Q: The target is a GIY-YIG domain-containing protein from Vibrio mangrovi, or one domain of it: MEMNKFDFMVNGAEISSPSPAIYCLVSMNPRCIYIGQTNSKLGVLGRFSQHLSETSSNTFKQRIRTLFNYDEYTYDSIHGTYFSLPNRECFTSSASDYREAIEGLVQSELISIAAQKKFIVVSRVSKNRLCEQSEIKTLSQAVVEKFGKFLRCF

The starting design is a 69-residue minibinder: NEVKFENPAIGLIFTLKEVPENADLIKELFETDKAFDEARANGDKKKAARAFARILELLVKIIEIQRAQ

Computed backbone of the complex, before any changes:
């Protein structure tokens, strides 16, 4: 019986789309979770590739190196998932404040769920006033539900 | 010309458009996927992780090239 160690989404057209999204990367050793947002031209695929690369855009690795005082990070198991946001101007805007509001709420709300599975949330929490809007809260709750279910598989 | 890249064990399914400019990259993608599967089967986590990162990088480059056409 084979265990999947690099579980990503099955729809390549969707994850390479320039659609706005919240995403989650999970390292199993060390047990860390990075939650981010994107509206890049190659979508979640592009951002995941950047995070796993050796370029300066690899914030996921940088946060792990800083937290554990590593000179370099060599992971042995990575998992990822995402949540597509509505394709509307407030979510596609280059300003990113709506995506960051959701990102920050999701980061905050997943801390306790992740801790139950011994994961540390390593991405930075952003706080802005858009977090009080009902649609932002509703979308954030949907993301937390999806990512929480995902994390329980580990 | 469409090329289907699948590795359902890790949830990757892509339909890629081959053009002269990305043909070598597509060849490397399939070779890297084979190396990834072999590393996983052998329990070589480091090689598997490096191969996986390269798979994602190749997919990005292949798609960027096809979209620039």
């Amino acid at each position: 019986m084979e265990m999947n160690k690099f579980d990503f989404m099955v729809n390549g057209a969707e994850i390479s789309s320039p659609s706005p999204a919240i995403y989650c990367l999970v390292s199993m050793n060390p047990r860390c979770i990075y939650i981010g947002q994107t509206n890049s031209k190659l979508g979640v695929l592009g951002r995941f590739s950047q995070h796993l690369s050796e370029t300066s855009s690899n914030t996921f690795k940088q946060r792990i190196r800083t937290l554990f005082n590593y000179d370099e990070y060599t992971y042995d198991s990575i998992h990822g998932t995402y949540f597509s946001l509505p394709n509307r101007e407030c979510f596609t805007s280059s300003a990113s404040d709506y995506r960051e509001a959701i990102e920050g709420l999701v980061q905050s709300e997943l801390i306790s769920i992740a801790a139950q599975k011994k994961f540390i949330v390593v991405s930075r929490v952003s706080k802005n006033r858009l977090c009080e809007q009902s649609e932002i809260k509703t979308l954030s709750q949907a993301v937390v539900e999806k990512f929480g279910k995902f994390l329980r598989c580990f | 010309n469409e090329v289907k890249f699948e590795n359902p064990a890790i949830g990757l399914i892509f339909t890629l458009k081959e053009v002269p400019e990305n043909a070598d990259l597509i060849k490397e993608l399939f070779e890297t996927d084979k190396a990834f599967d072999e590393a996983r089967a052998n329990g070589d986590k480091k090689k598997a992780a490096r191969a996986f990162a390269r798979i994602l990088e190749l997919l990005v480059k292949i798609i960027e090239i096809q979209r620039a056409q």

Where do they meet?

A: The site includes the target's helical residues G12, I15, S16, L45, F48, S49 and L52, and loops bearing F6, F8, L42 and E72 through D76. The binder faces it mainly with its second strand and second helix. All structures and effects here come from comparing computer predictions, not from measurements.

Q: With that design as the baseline, what do binder mutations A9Q, in a loop, and F14W, on the strand, do?

A: They are predicted to weaken binding. Tryptophan keeps phenylalanine's contacts with target G12, I15 and L45 and adds S16, but position 9 loses its faint touch on target N4, and binder G11 its backbone hydrogen bond to target V10. The larger ring may nudge the strand out of place.

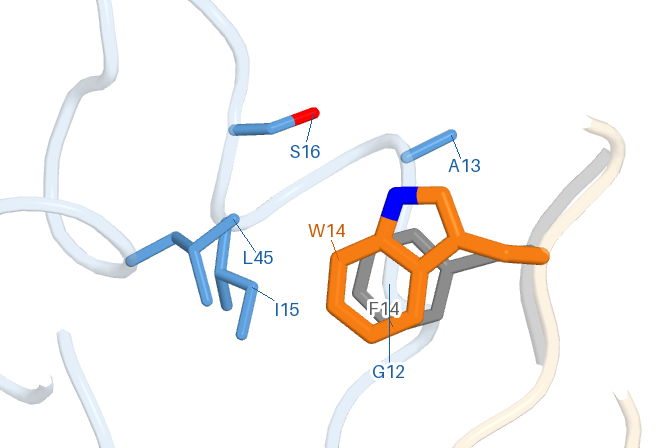
F14W near target G12, I15, S16 and L45, with the old side chain gray, the new orange and target residues blue. Here and below, any dashes link polar atoms that lie close in one sampled model; the text follows the consensus of the predictions, so the two can differ.

Q: What about K45Y and A53M, on the second helix?

A: Computed binding goes down sharply. Tyrosine cannot keep lysine's salt bridge to target D76, while methionine meets target L52 just as alanine does. Binder A49 also loses its hold on target Y75, and the G11 bond disappears. Losing the charge pair plausibly loosens this region.

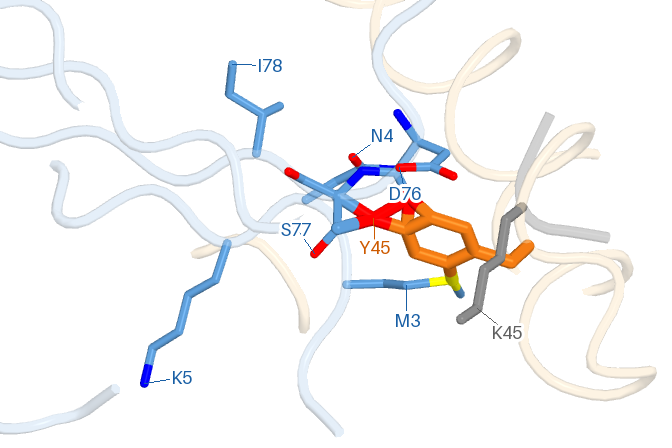
K45Y near target K5 and D76.

Q: And K45E with A53K?

A: This candidate is predicted to destabilize the complex greatly. Glutamate replaces the attraction to target D76 with a like charge. The new lysine pairs with target E54 but sits near the target's positive K61, and the A49 and G11 contacts vanish again. Both candidates suggest keeping K45, though neither isolates it.

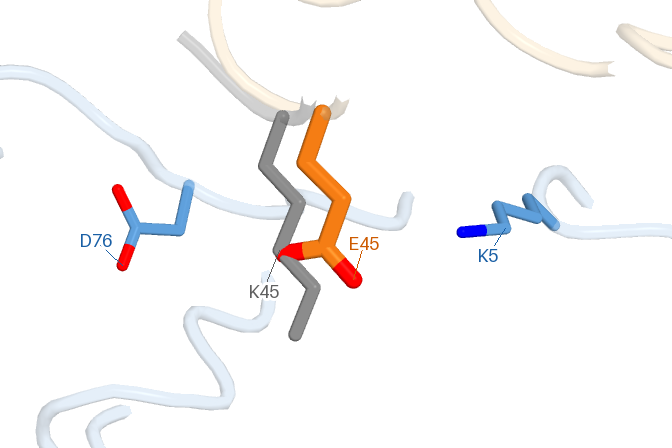
K45E with target K5 and D76.

Q: How about F36L, on the first helix, with I63T on the second?

A: Computed binding falls. The smaller side chains no longer reach their hydrophobic partners, target F6 for position 36 and target L42 for 63. Binder R67 also drops a hydrogen bond to target S16.

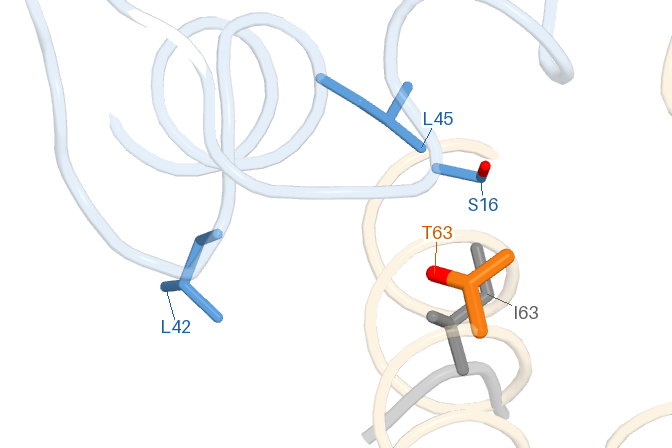
I63T near target S16, L42 and L45.

Q: What happens with K47A and A49N, on the second helix?

A: They are predicted to strengthen binding, and both enter the baseline. Position 47 has no lasting target contact either way. Asparagine still lies against target Y75, and where alanine bonds through its own backbone, it offers an amide and hydrogen-bonds to Y75's backbone. That makes A49N the likelier contributor.

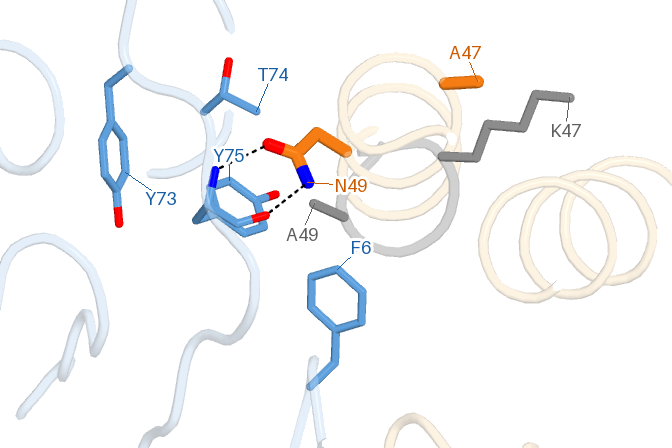
A49N and K47A, with target T74 and Y75.

Q: From there, what do N49Q and L56R do on that helix?

A: Computed binding drops steeply. The binder has no reliable placement, so the new contacts are unknown. Glutamine may overshoot the bond to target Y75, and arginine puts a long, charged chain where leucine nestles against target F48 and S49.

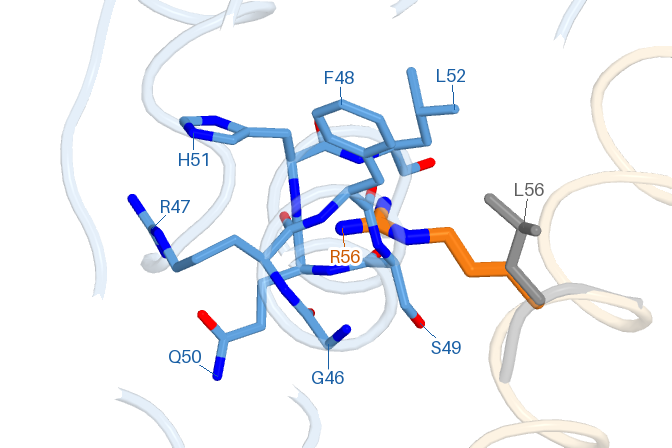
L56R laid onto the earlier design's pose, near target F48, S49 and L52.

Q: And R40H, on the first helix, with V60I on the second?

A: The pair is predicted to weaken binding considerably. Histidine touches target E2 but loses arginine's salt bridge to it. Isoleucine extends valine's contact with target L45 to L42 and G46, yet binder I63 loses L42. The extra carbon may crowd out a neighbor.

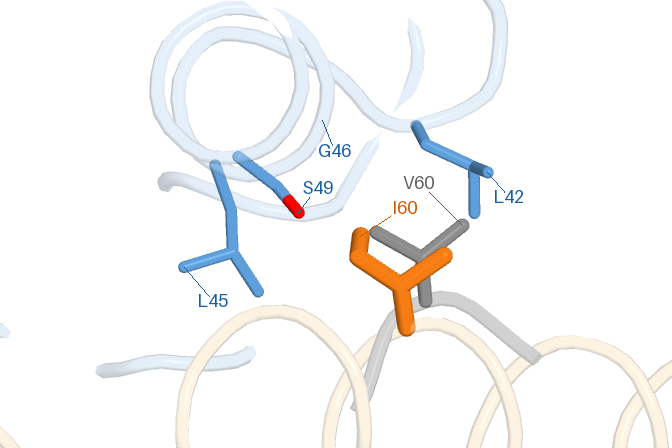
V60I among target L42, L45 and G46.

Q: What about K46R and L56N, on the second helix?

A: They are predicted to destabilize the complex severely, leaving its arrangement uncertain. K46 only grazes target T74 in the baseline, and arginine preserves its charge. Suspicion therefore falls on asparagine, a polar substitute for the leucine against target F48 and S49.

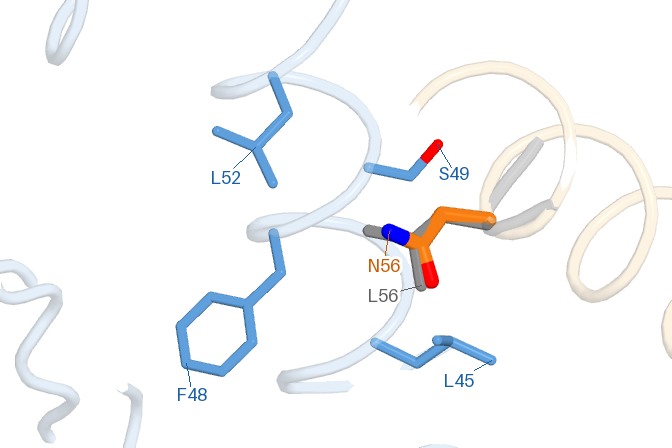
L56N laid onto the earlier design's pose, near target F48 and S49.

Q: How does F36N fare with F52M, one on each helix?

A: Computed binding is essentially unchanged, so the baseline stays. Position 36 has no consistent contact in this baseline or the candidate. Methionine keeps target F6 but trades L52 and Y75 for N4, while binder K45 picks up target M3. A flexible hydrophobic chain seems an adequate substitute for the ring.

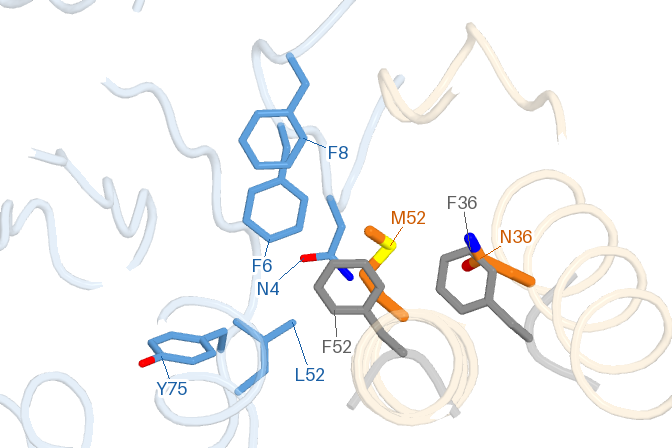
F52M and F36N, with target N4, F6, L52 and Y75.

Q: And N49V with F52W, both on the second helix?

A: Computed binding goes far down. Valine still touches target Y75, but its side chain cannot hydrogen-bond. Tryptophan keeps target L52 while leaving F6 and Y75 for K5 and I78. The missing bond, the bulkier ring or both could be responsible.

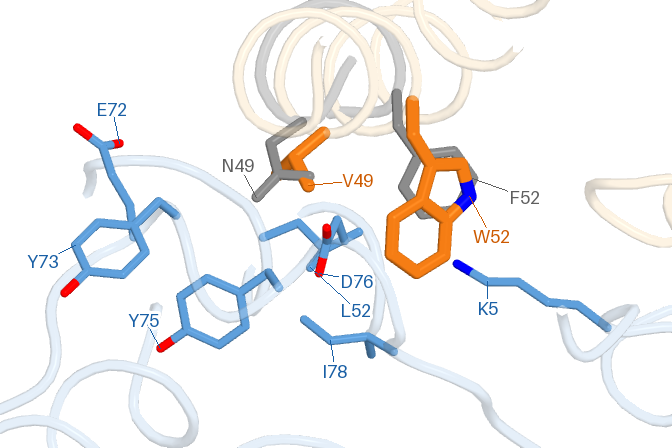
F52W and N49V, with target K5, L52, Y75 and I78.

Q: What do F14N, on the strand, and E64Q, on the second helix, do?

A: They are predicted to weaken binding. Glutamine retains contact with target L42, but asparagine gives up the ring's hold on target G12, I15 and L45. The binder shifts, gaining contacts with target G12, E72 and Y75, while binder I13 loses its backbone bond to G12 and I63 leaves L42. The ring probably anchors the strand.

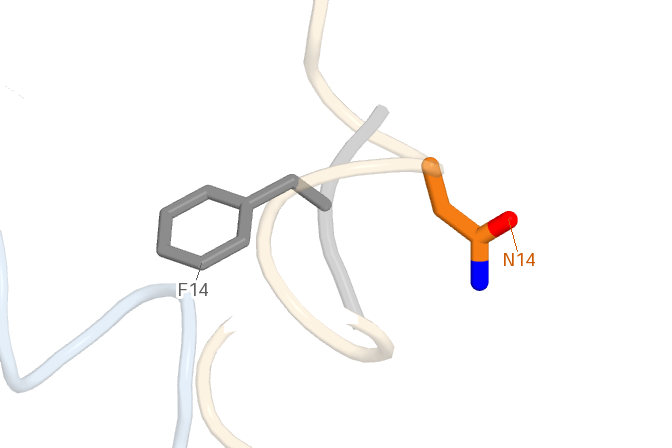
F14N with the old binder laid onto the new pose, and no target residue close enough to draw.

Q: What about F14Q, with F36E on the first helix?

A: A large drop in binding is predicted. Glutamine only brushes target G12 and A13, leaving I15 and L45, and glutamate, at a previously disengaged position, scarcely reaches target K5. Again, a polar amide looks like a poor match for the hydrophobic patch under F14.

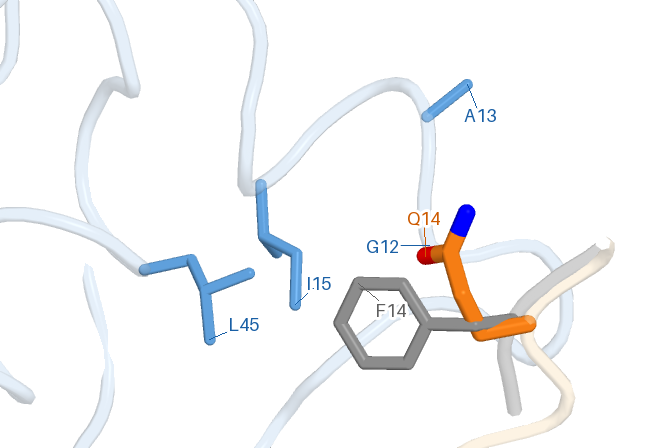
F14Q near target G12, A13, I15 and L45.

Q: And V60I with R67K, along the second helix?

A: Computed binding falls substantially. Isoleucine again spreads onto target L42 and G46 as binder I63 loses L42. Arginine's branched tip hydrogen-bonds to target S16 and to the backbones of S16 and K41, whereas lysine keeps only the S16 backbone bond. Equal charge apparently does not replace that geometry.

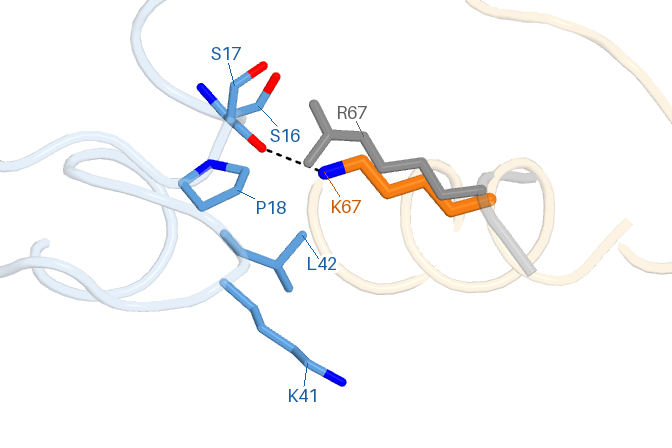
R67K near target S16 and K41.

Q: What comes of I13S, on the strand, and D24A, on the first helix?

A: Computed binding holds about level, and neither is kept. Position 13 bonds to target G12 backbone to backbone, which serine does as readily as isoleucine. Position 24 stays clear of the target.

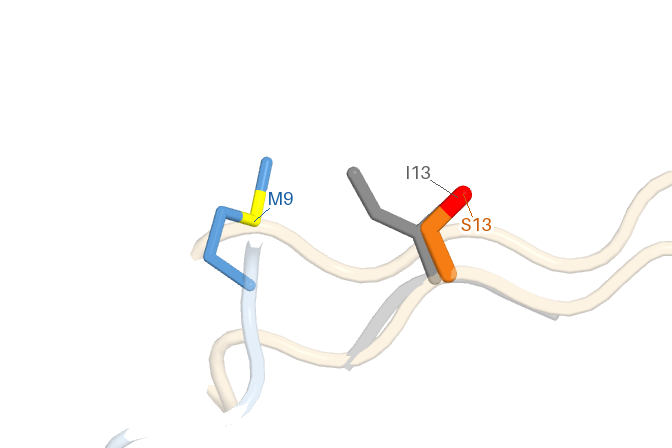
I13S beside target M9.

Q: And I13S with the loop mutation I10T?

A: This pair is predicted to stabilize the complex, and it joins the baseline. Serine preserves the bond to target G12. Threonine lightly touches target F6, D7 and F8, where isoleucine skims only F6. The previous candidate points to I10T as the likelier cause, but such faint contacts explain little.

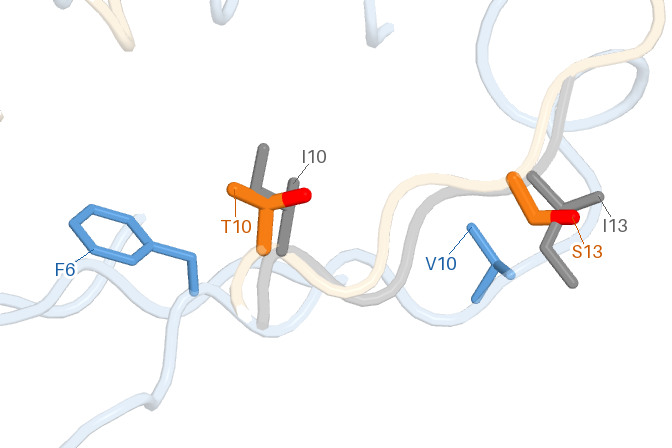
I13S and I10T, with target F6 and V10.

Q: What about K46R and L59F, on the second helix?

A: Computed binding goes down. K46 now has a salt bridge to target E72, and arginine keeps it. Phenylalanine rests on target L45, which leucine hardly reaches. Nothing is visibly lost, so the contacts do not explain the decline.

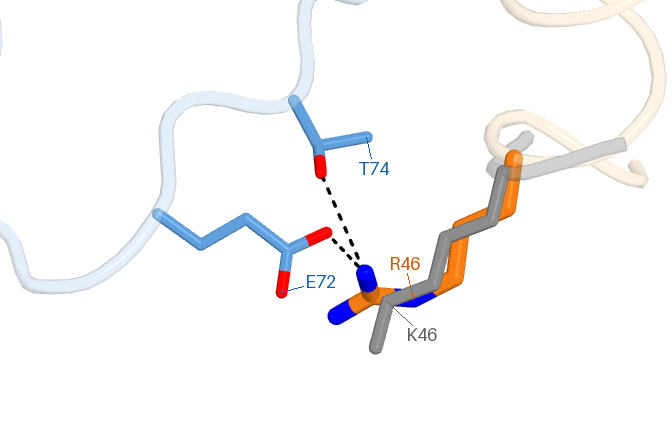
K46R with target E72 and T74.

Q: How do L12N, on the strand, and L56I, on the second helix, fare?

A: They are predicted to weaken binding greatly. Asparagine abandons leucine's contact with target F8. Isoleucine keeps target S49 but exchanges F48 for F6 and L52, and binder N49 no longer rests against target Y75. Isoleucine branches closer to the backbone, so shape may matter at 56 as well as hydrophobicity.

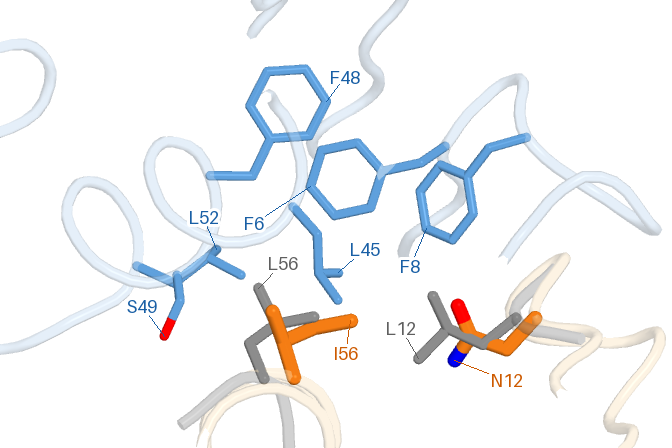
L56I and L12N, with target F6, F8, F48, S49 and L52.

Q: And T10R, in the loop, with V60D on the second helix?

A: The complex is predicted to be strongly destabilized, with no dependable binding arrangement. Aspartate puts a charge where valine meets target L45, probably a costly burial. Arginine is also much bulkier than the threonine skimming target F6, D7 and F8.

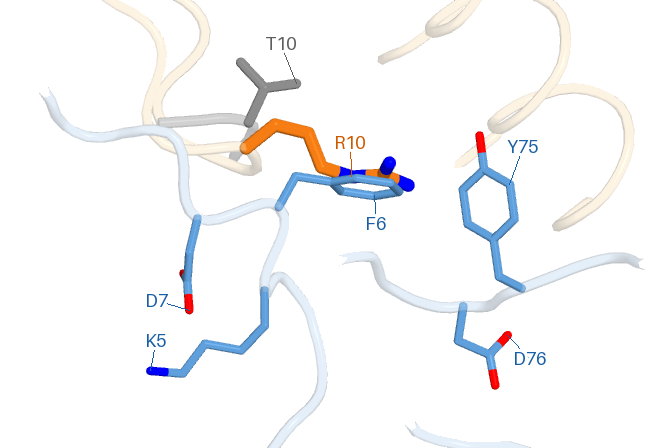
T10R laid onto the earlier design's pose, near target F6 and D7.

Q: Which design is best overall?

A: The one carrying I10T, I13S, K47A and A49N. It has a confidently modelled interface and is predicted to bind far more strongly than the start: NEVKFENPATGLSFTLKEVPENADLIKELFETDKAFDEARANGDKKAANRAFARILELLVKIIEIQRAQ

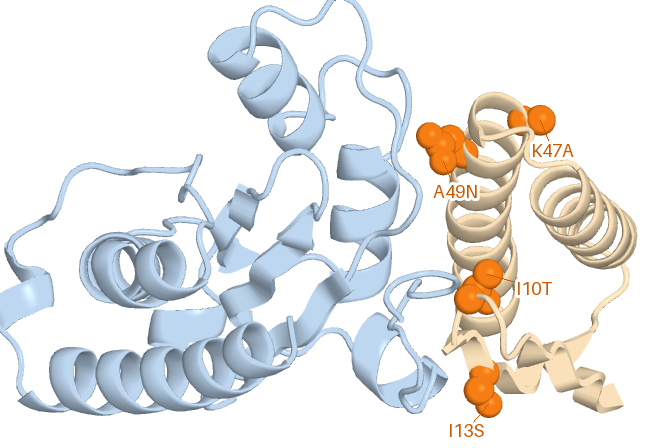
The final complex, target pale blue and binder pale orange, with side chains that differ from the start as orange spheres.

Q: What does this target want from a binder?

A: The predictions favor a closely fitted hydrophobic center: binder F14 against target G12, I15 and L45, L12 against F8, L56 against F48 and S49, V60 against L45, and I63 against L42. Position 52 suits phenylalanine against target F6, F8 and L52, with methionine apparently tolerated.

Around that center, they favor specific polar partners: binder K45 for target D76, K46 for E72, N49 for the Y75 backbone, and R67 for S16 and the K41 backbone. Position 13 bonds through its backbone and accepts serine, while threonine suits position 10.

They disfavor polar or charged residues at 12, 14, 56 and 60, losing the positive charge at 45, and extra bulk at 14, 52, 59 or 60, even when it adds contacts. Since the mutations come in pairs, each preference at a single position remains an inference.